Interviewer: The target is an antibiotic biosynthesis monooxygenase family protein from uncultured Cohaesibacter sp.

Target sequence: MKRRMKRARSKTPGRPASRHSVKQNGDKTMYVAMNRFLVKKGFEEAFESIWANRESKLTDMDGFLHFDLLKGDETEDGYVLYASHAIWRDEDSFTGWTKSAQFRESHARVKPTVEYKGRPNLELFTAVEGLSIKNWDA

Starting minibinder: STEIKIVFMLYELMALMPDLKEKVLSVSKEEAFEIIKKYFPDFNEKELKILKKALKKFIDENLQ

Structure prediction before any mutation:
Amino acid sequence: MKRRMKRARSKTPGRPASRHSVKQNGDKTMYVAMNRFLVKKGFEEAFESIWANRESKLTDMDGFLHFDLLKGDETEDGYVLYASHAIWRDEDSFTGWTKSAQFRESHARVKPTVEYKGRPNLELFTAVEGLSIKNWDA
Amino acid sequence: STEIKIVFMLYELMALMPDLKEKVLSVSKEEAFEIIKKYFPDFNEKELKILKKALKKFIDENLQ
């Protein structure tokens, strides 16, 4: 029974994120990398397993904020849309990732065979200043 | 930058398609580029030059 509840002046987490509009770095905005994949129906489990093994490298990186693998609808010609969705503190952090040993190592691992339509499609975005809304604790 | 984007795209393609990666590493760099080029049919000459450079570096890194 270890949890010290008494220490919890309860004041709760003092979680400022939703309460503080960060103004310190108004010249930097989040940078988003979205990479889209069309995966042949029937290969979903194999494809998803690739991503289960990659997460530990991202958490090592300065400026890495969030990652999701997103699953979309099946296309009419029998593919499932997926997107990797990574949020970085800024473009420099993303660039640092692409030049890192961690990036090389994660991309050098042997992967199961998956059938795709075409190549992955990468799109890169800078968040528009002043238009981000965050409500992660909702 | 365009160079960072193309490097990322190439490395992701190689990571996700191991049979393609093996083929690329088993042929000459010139033949490898012709194979990879087919995955980027919409690239212009500038983008293809960057891709070719990135591919040569990828091959050098992976033949060790």

All structures and changes in binding here are computed, not measured.

What does I4L/K21L do to the binder?

Designer: It is predicted to diminish binding, so the parent sequence stays. In the binder's first helix, I4 rests against target F94, T95 and T98, whereas leucine keeps only T95. In the second helix, L21 loses lysine's faint contact with target H107 and A108. Isoleucine's branching may fit better, but either swap could be responsible.

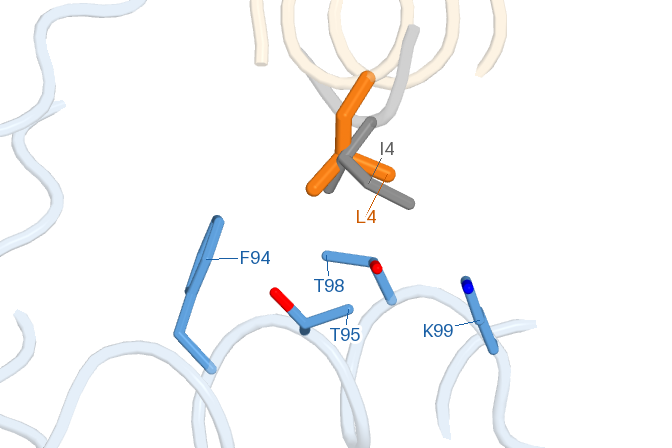
I4L near target F94, T95, T98 and K99, with the old side chain gray, the new one orange and target residues blue. Dashes in these pictures mark polar contacts in a single prediction; the text counts only contacts that most of the models share.

Interviewer: What about A15D, in the first helix?

Designer: That is a predicted loss. Alanine touches target H107; aspartate keeps that contact and adds salt bridges to target R54 and K111. Those may not repay the cost of fitting a larger, charged group here.

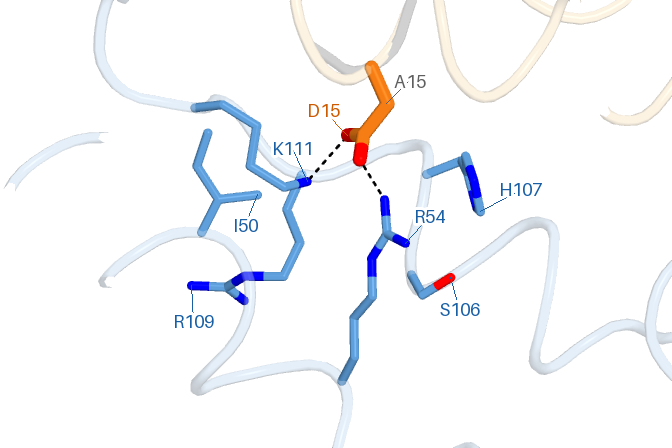
A15D with target R54, H107 and K111.

Interviewer: And K21R?

Designer: It is predicted to be neutral, and is not kept. Lysine grazes target H107 and A108, and arginine only grazes A108, so neither positive side chain seems to contribute much.

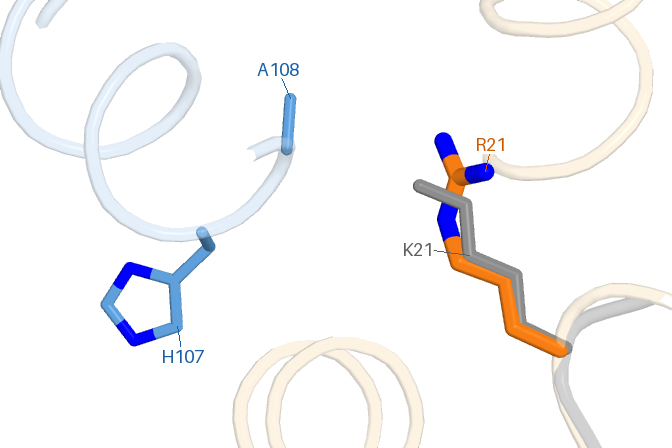
K21R beside target H107 and A108.

Interviewer: How does A15K fare?

Designer: This mutant is expected to be a weaker binder, so alanine stays. Lysine retains target H107 and reaches target K111, while binder Y39 gains contact with target R119. Since both charges fare worse than alanine, size may be the difficulty.

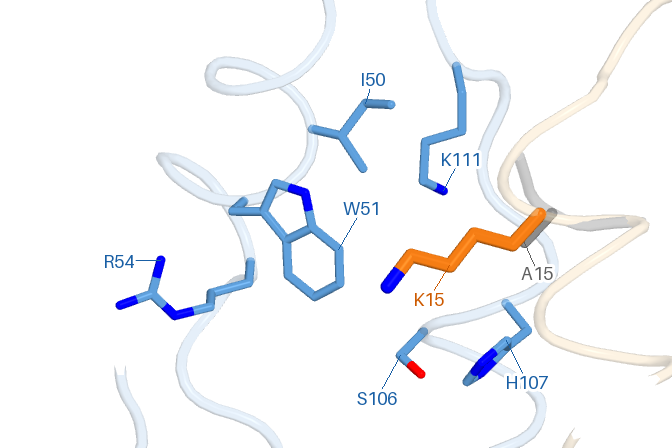
A15K among target R54, H107 and K111.

Interviewer: What happens with F8Y/Y11W?

Designer: The pair is predicted to boost binding and joins the parent sequence. Both first-helix positions keep their target partners: F94, T98, F103 and L122 for position 8, and F103, R104 and H107 for position 11. The larger aromatics may cover this partly hydrophobic surface more fully, though neither swap can be credited alone.

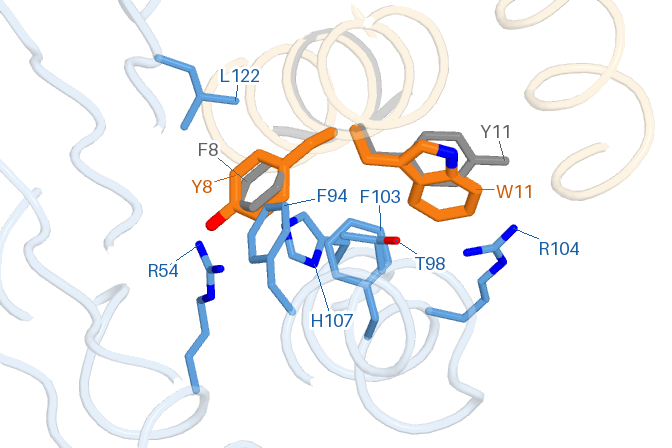
F8Y/Y11W with target F94, T98, F103, R104, H107 and L122.

Interviewer: And D42I, in a binder loop?

Designer: It is predicted to be highly damaging and is dropped. Aspartate forms a salt bridge with target R119, while isoleucine finds no lasting partner. Binder I4 also loses target F94 and T98, and binder M9 loses R119, suggesting that removing the charge pair unsettles the first helix too.

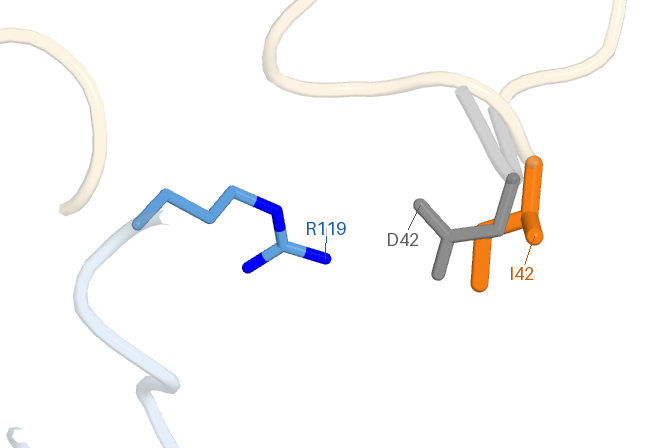
D42I beside target R119.

Interviewer: What does F40E do in that loop?

Designer: It is predicted to diminish binding, so F40 remains. Phenylalanine lies against target R119; glutamate does too, and adds a salt bridge. However, binder I4 loses target T98, and binder M9 loses target R119 and L122. The ring may provide support that a charge pair cannot replace.

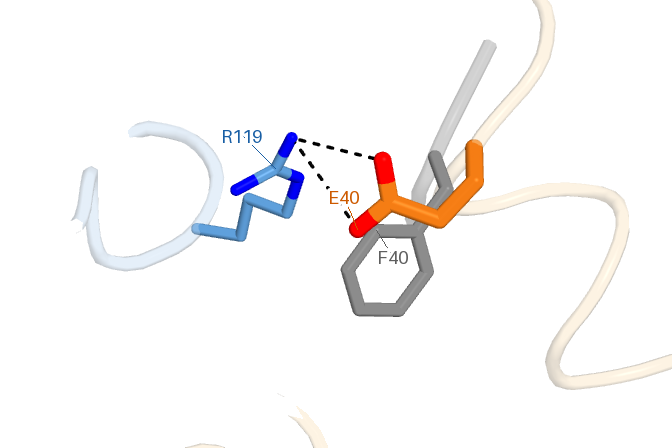
F40E next to target R119.

Interviewer: How about A15L?

Designer: Leucine is predicted to be deleterious and is set aside. It adds target I50 and K111 to alanine's H107 contact, and binder L16 reaches target P120, but binder M9 and L13 both lose target R119. Even uncharged bulk here may shift the helix.

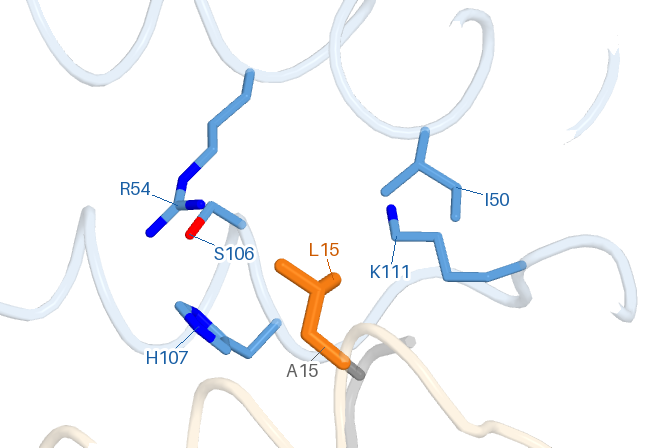
A15L with target I50, H107 and K111.

Interviewer: What comes of E12H/L13I, in the same helix?

Designer: A large predicted loss, so neither swap stays. Histidine keeps the hydrogen bond to target H107 but replaces glutamate's salt bridge to target R54 with a hydrogen bond. I13 retains target R119 and adds P120. Elsewhere, the losses include binder D42's salt bridge to R119. Removing the charge beside R54 is a plausible cause, but the two swaps are not separated.

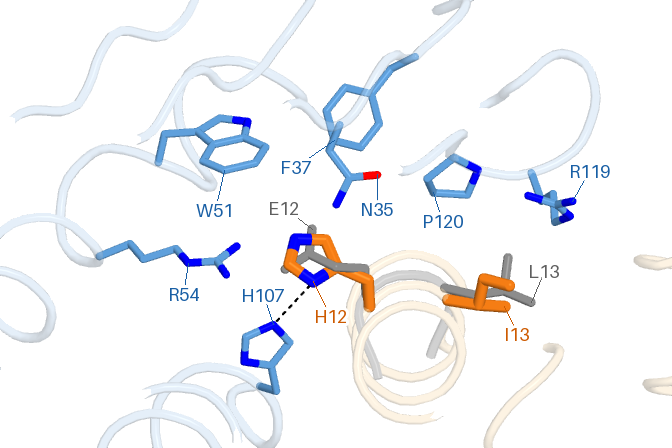
E12H/L13I with target R54, H107, R119 and P120.

Interviewer: And K21W?

Designer: It is predicted to be advantageous and enters the parent sequence. Where lysine only skims target H107 and A108, tryptophan settles against A108 and R109 in a target loop. Its broad ring probably gives that loop a surface to lean on. Binder E12 also gains contact with target F37 and P120.

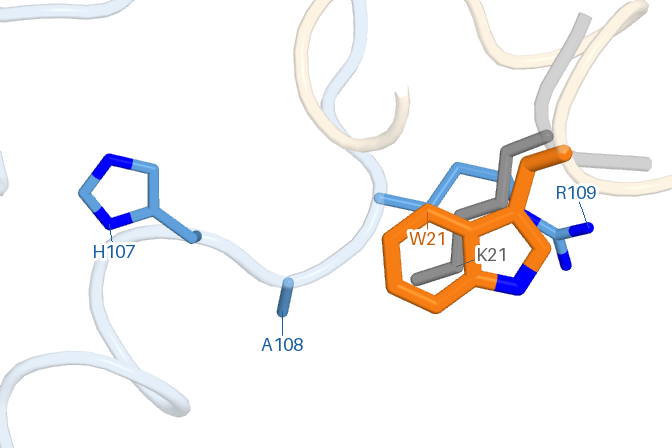
K21W near target H107, A108 and R109.

Interviewer: What about K5I, in the first helix?

Designer: It is predicted to be tolerated, with no clear gain, so K5 stays. Both side chains touch target L122 and L124, suggesting that lysine's carbon chain already supplies the nonpolar contact. The mutant loses binder S1's backbone hydrogen bond to target E91 and binder I4's contact with target F94, at no evident net cost.

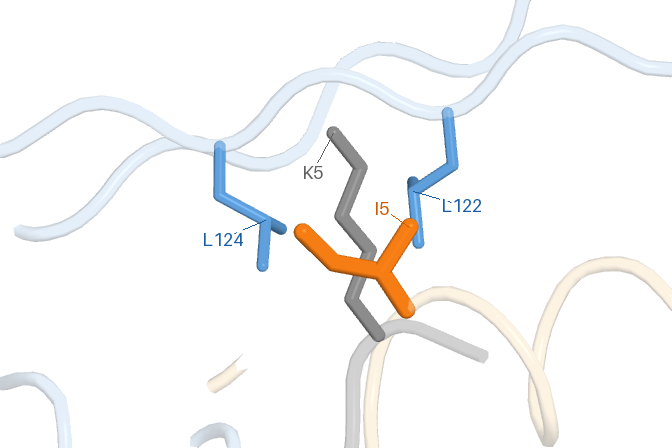
K5I beside target L122 and L124.

Interviewer: How does K53E/L63N do?

Designer: This mutant is expected to be a stronger binder and becomes the parent sequence. Position 53 is in the binder's fourth helix and 63 in its tail, and neither holds a contact with the target before or after. Binder E12 gains a hydrogen bond to target N35, but the contacts do not explain how these swaps help, or which matters.

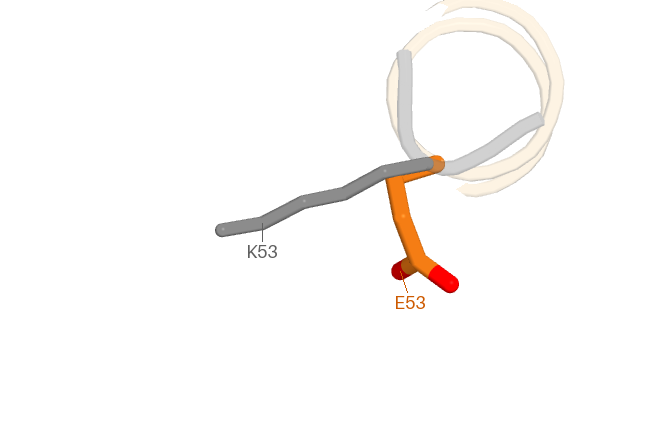
K53E, with no target residue close enough to be drawn.

Interviewer: And M17R, in the loop after the first helix?

Designer: It is predicted to be damaging, so methionine stays. Arginine preserves the contact with target Y116 and adds a hydrogen bond to the backbone of target G118. Other contacts form around target G118 and R119, but binder S1 loses target E91, and binder I4 loses target T95 and T98. Gains at one end of the helix may come at the other's expense.

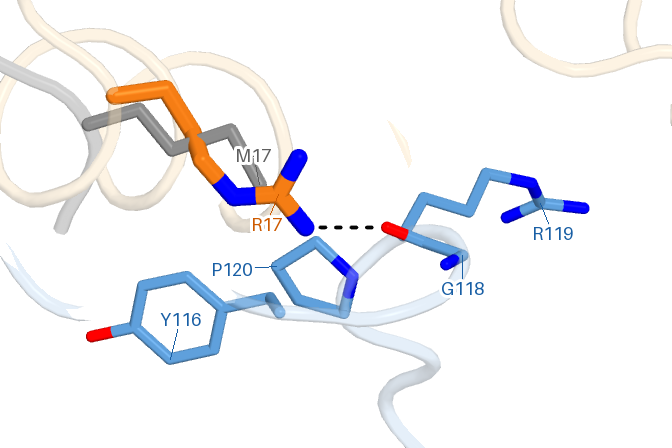
M17R with target Y116, G118, R119 and P120.

Interviewer: What about the combination M17R/D19K?

Designer: It is predicted to diminish binding sharply and is discarded. R17 again meets target Y116 and G118, while position 19, in the second helix, has no stable target partner either way. Binder W21 gains target H107, but binder E12 loses its hydrogen bond to target N35 and its close fit against H107, and binder A15 loses a backbone hydrogen bond with target V110. The charge reversal seems to add indirect harm beyond M17R alone.

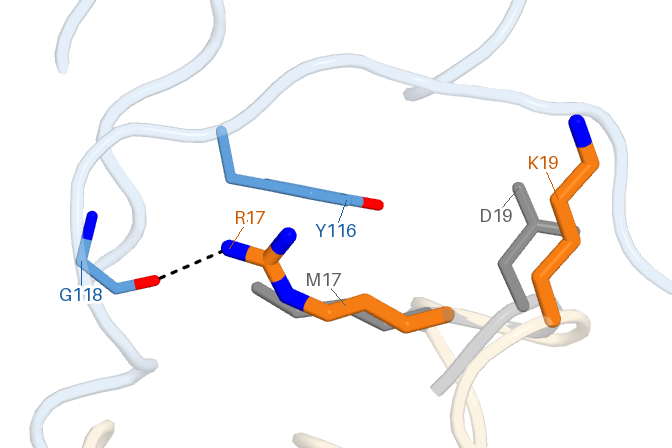
M17R/D19K near target Y116 and G118.

Interviewer: What is the outcome for A15E?

Designer: A large predicted loss, leaving the parent sequence unchanged. Glutamate hydrogen-bonds to target H107 and the backbone of A108, but gives up alanine's snug contact with H107 and its backbone bond to target V110. Binder E12 also loses target N35 and F37. As with aspartate, lysine and leucine, the larger side chain probably disturbs how the helix sits.

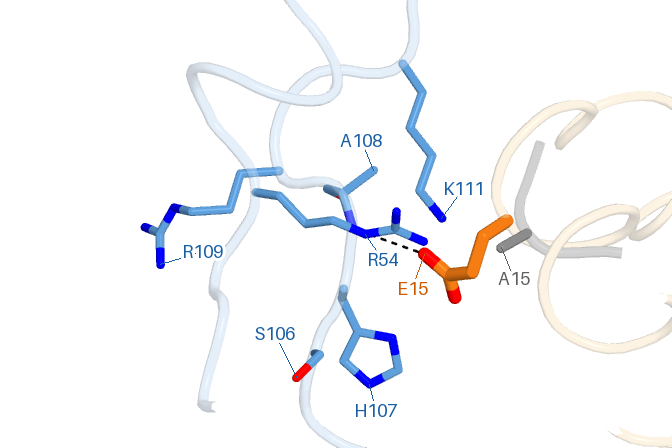
A15E among target R54, H107, A108 and K111.

Interviewer: And M17R/K56Y?

Designer: The pair is predicted to be deleterious and is not adopted. R17 keeps target Y116 and adds the G118 bond, while fourth-helix position 56 stays unengaged as lysine or tyrosine. Binder M9 and W11 gain contacts, but binder S1, I4 and E12 lose target E91, F94 and N35, respectively. Tyrosine apparently does not offset M17R.

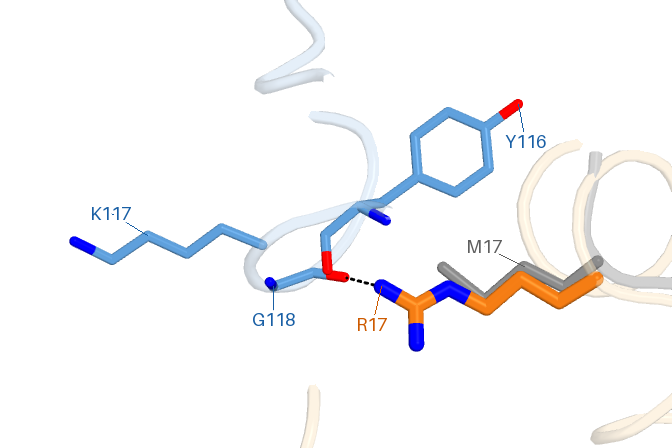
M17R beside target Y116, K117 and G118.

Interviewer: Which design comes out best overall?

Designer: The one carrying F8Y/Y11W/K21W/K53E/L63N, with a confidently modelled interface and a large predicted gain over the start.

Final sequence: STEIKIVYMLWELMALMPDLWEKVLSVSKEEAFEIIKKYFPDFNEKELKILKEALKKFIDENNQ

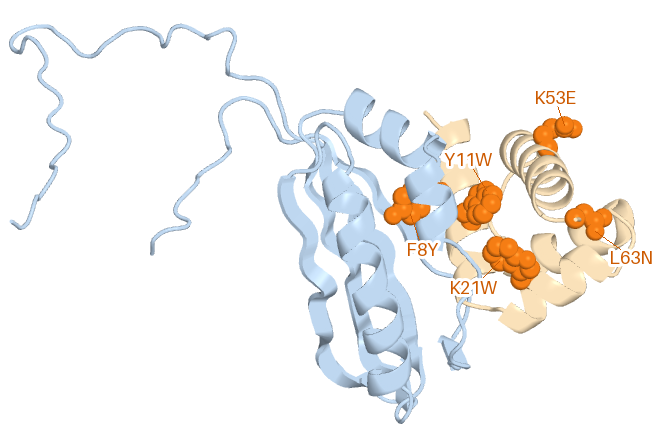
The whole final complex, with the target pale blue, the binder pale orange and side chains that differ from the start as orange spheres.

Interviewer: What does this target want from a binder?

Designer: The predictions favor an interface carried by the binder's first helix. Aromatic Y8 and W11 cover the target surface around F94, F103 and H107. Nonpolar I4 meets target F94 and T98, L16 meets target F37, I50 and Y116, and position 5 accepts lysine or isoleucine. Acidic E12 links target R54, H107 and N35, and position 15 does best as small alanine.

Beyond that helix, they favor methionine at 17 against target Y116, tryptophan at 21 against target A108 and R109, and phenylalanine at 40 against target R119. Binder E61 pairs with target R104, and E53 with N63 appears to help indirectly. Aspartate is preferred to isoleucine at 42, although its salt bridge is absent from the final model.

They disfavor bulk at 15, arginine at 17 (especially with lysine at 19), and the pairs I4L/K21L and E12H/L13I. They also caution against adding a salt bridge or hydrogen bond at the expense of the first helix's existing contacts.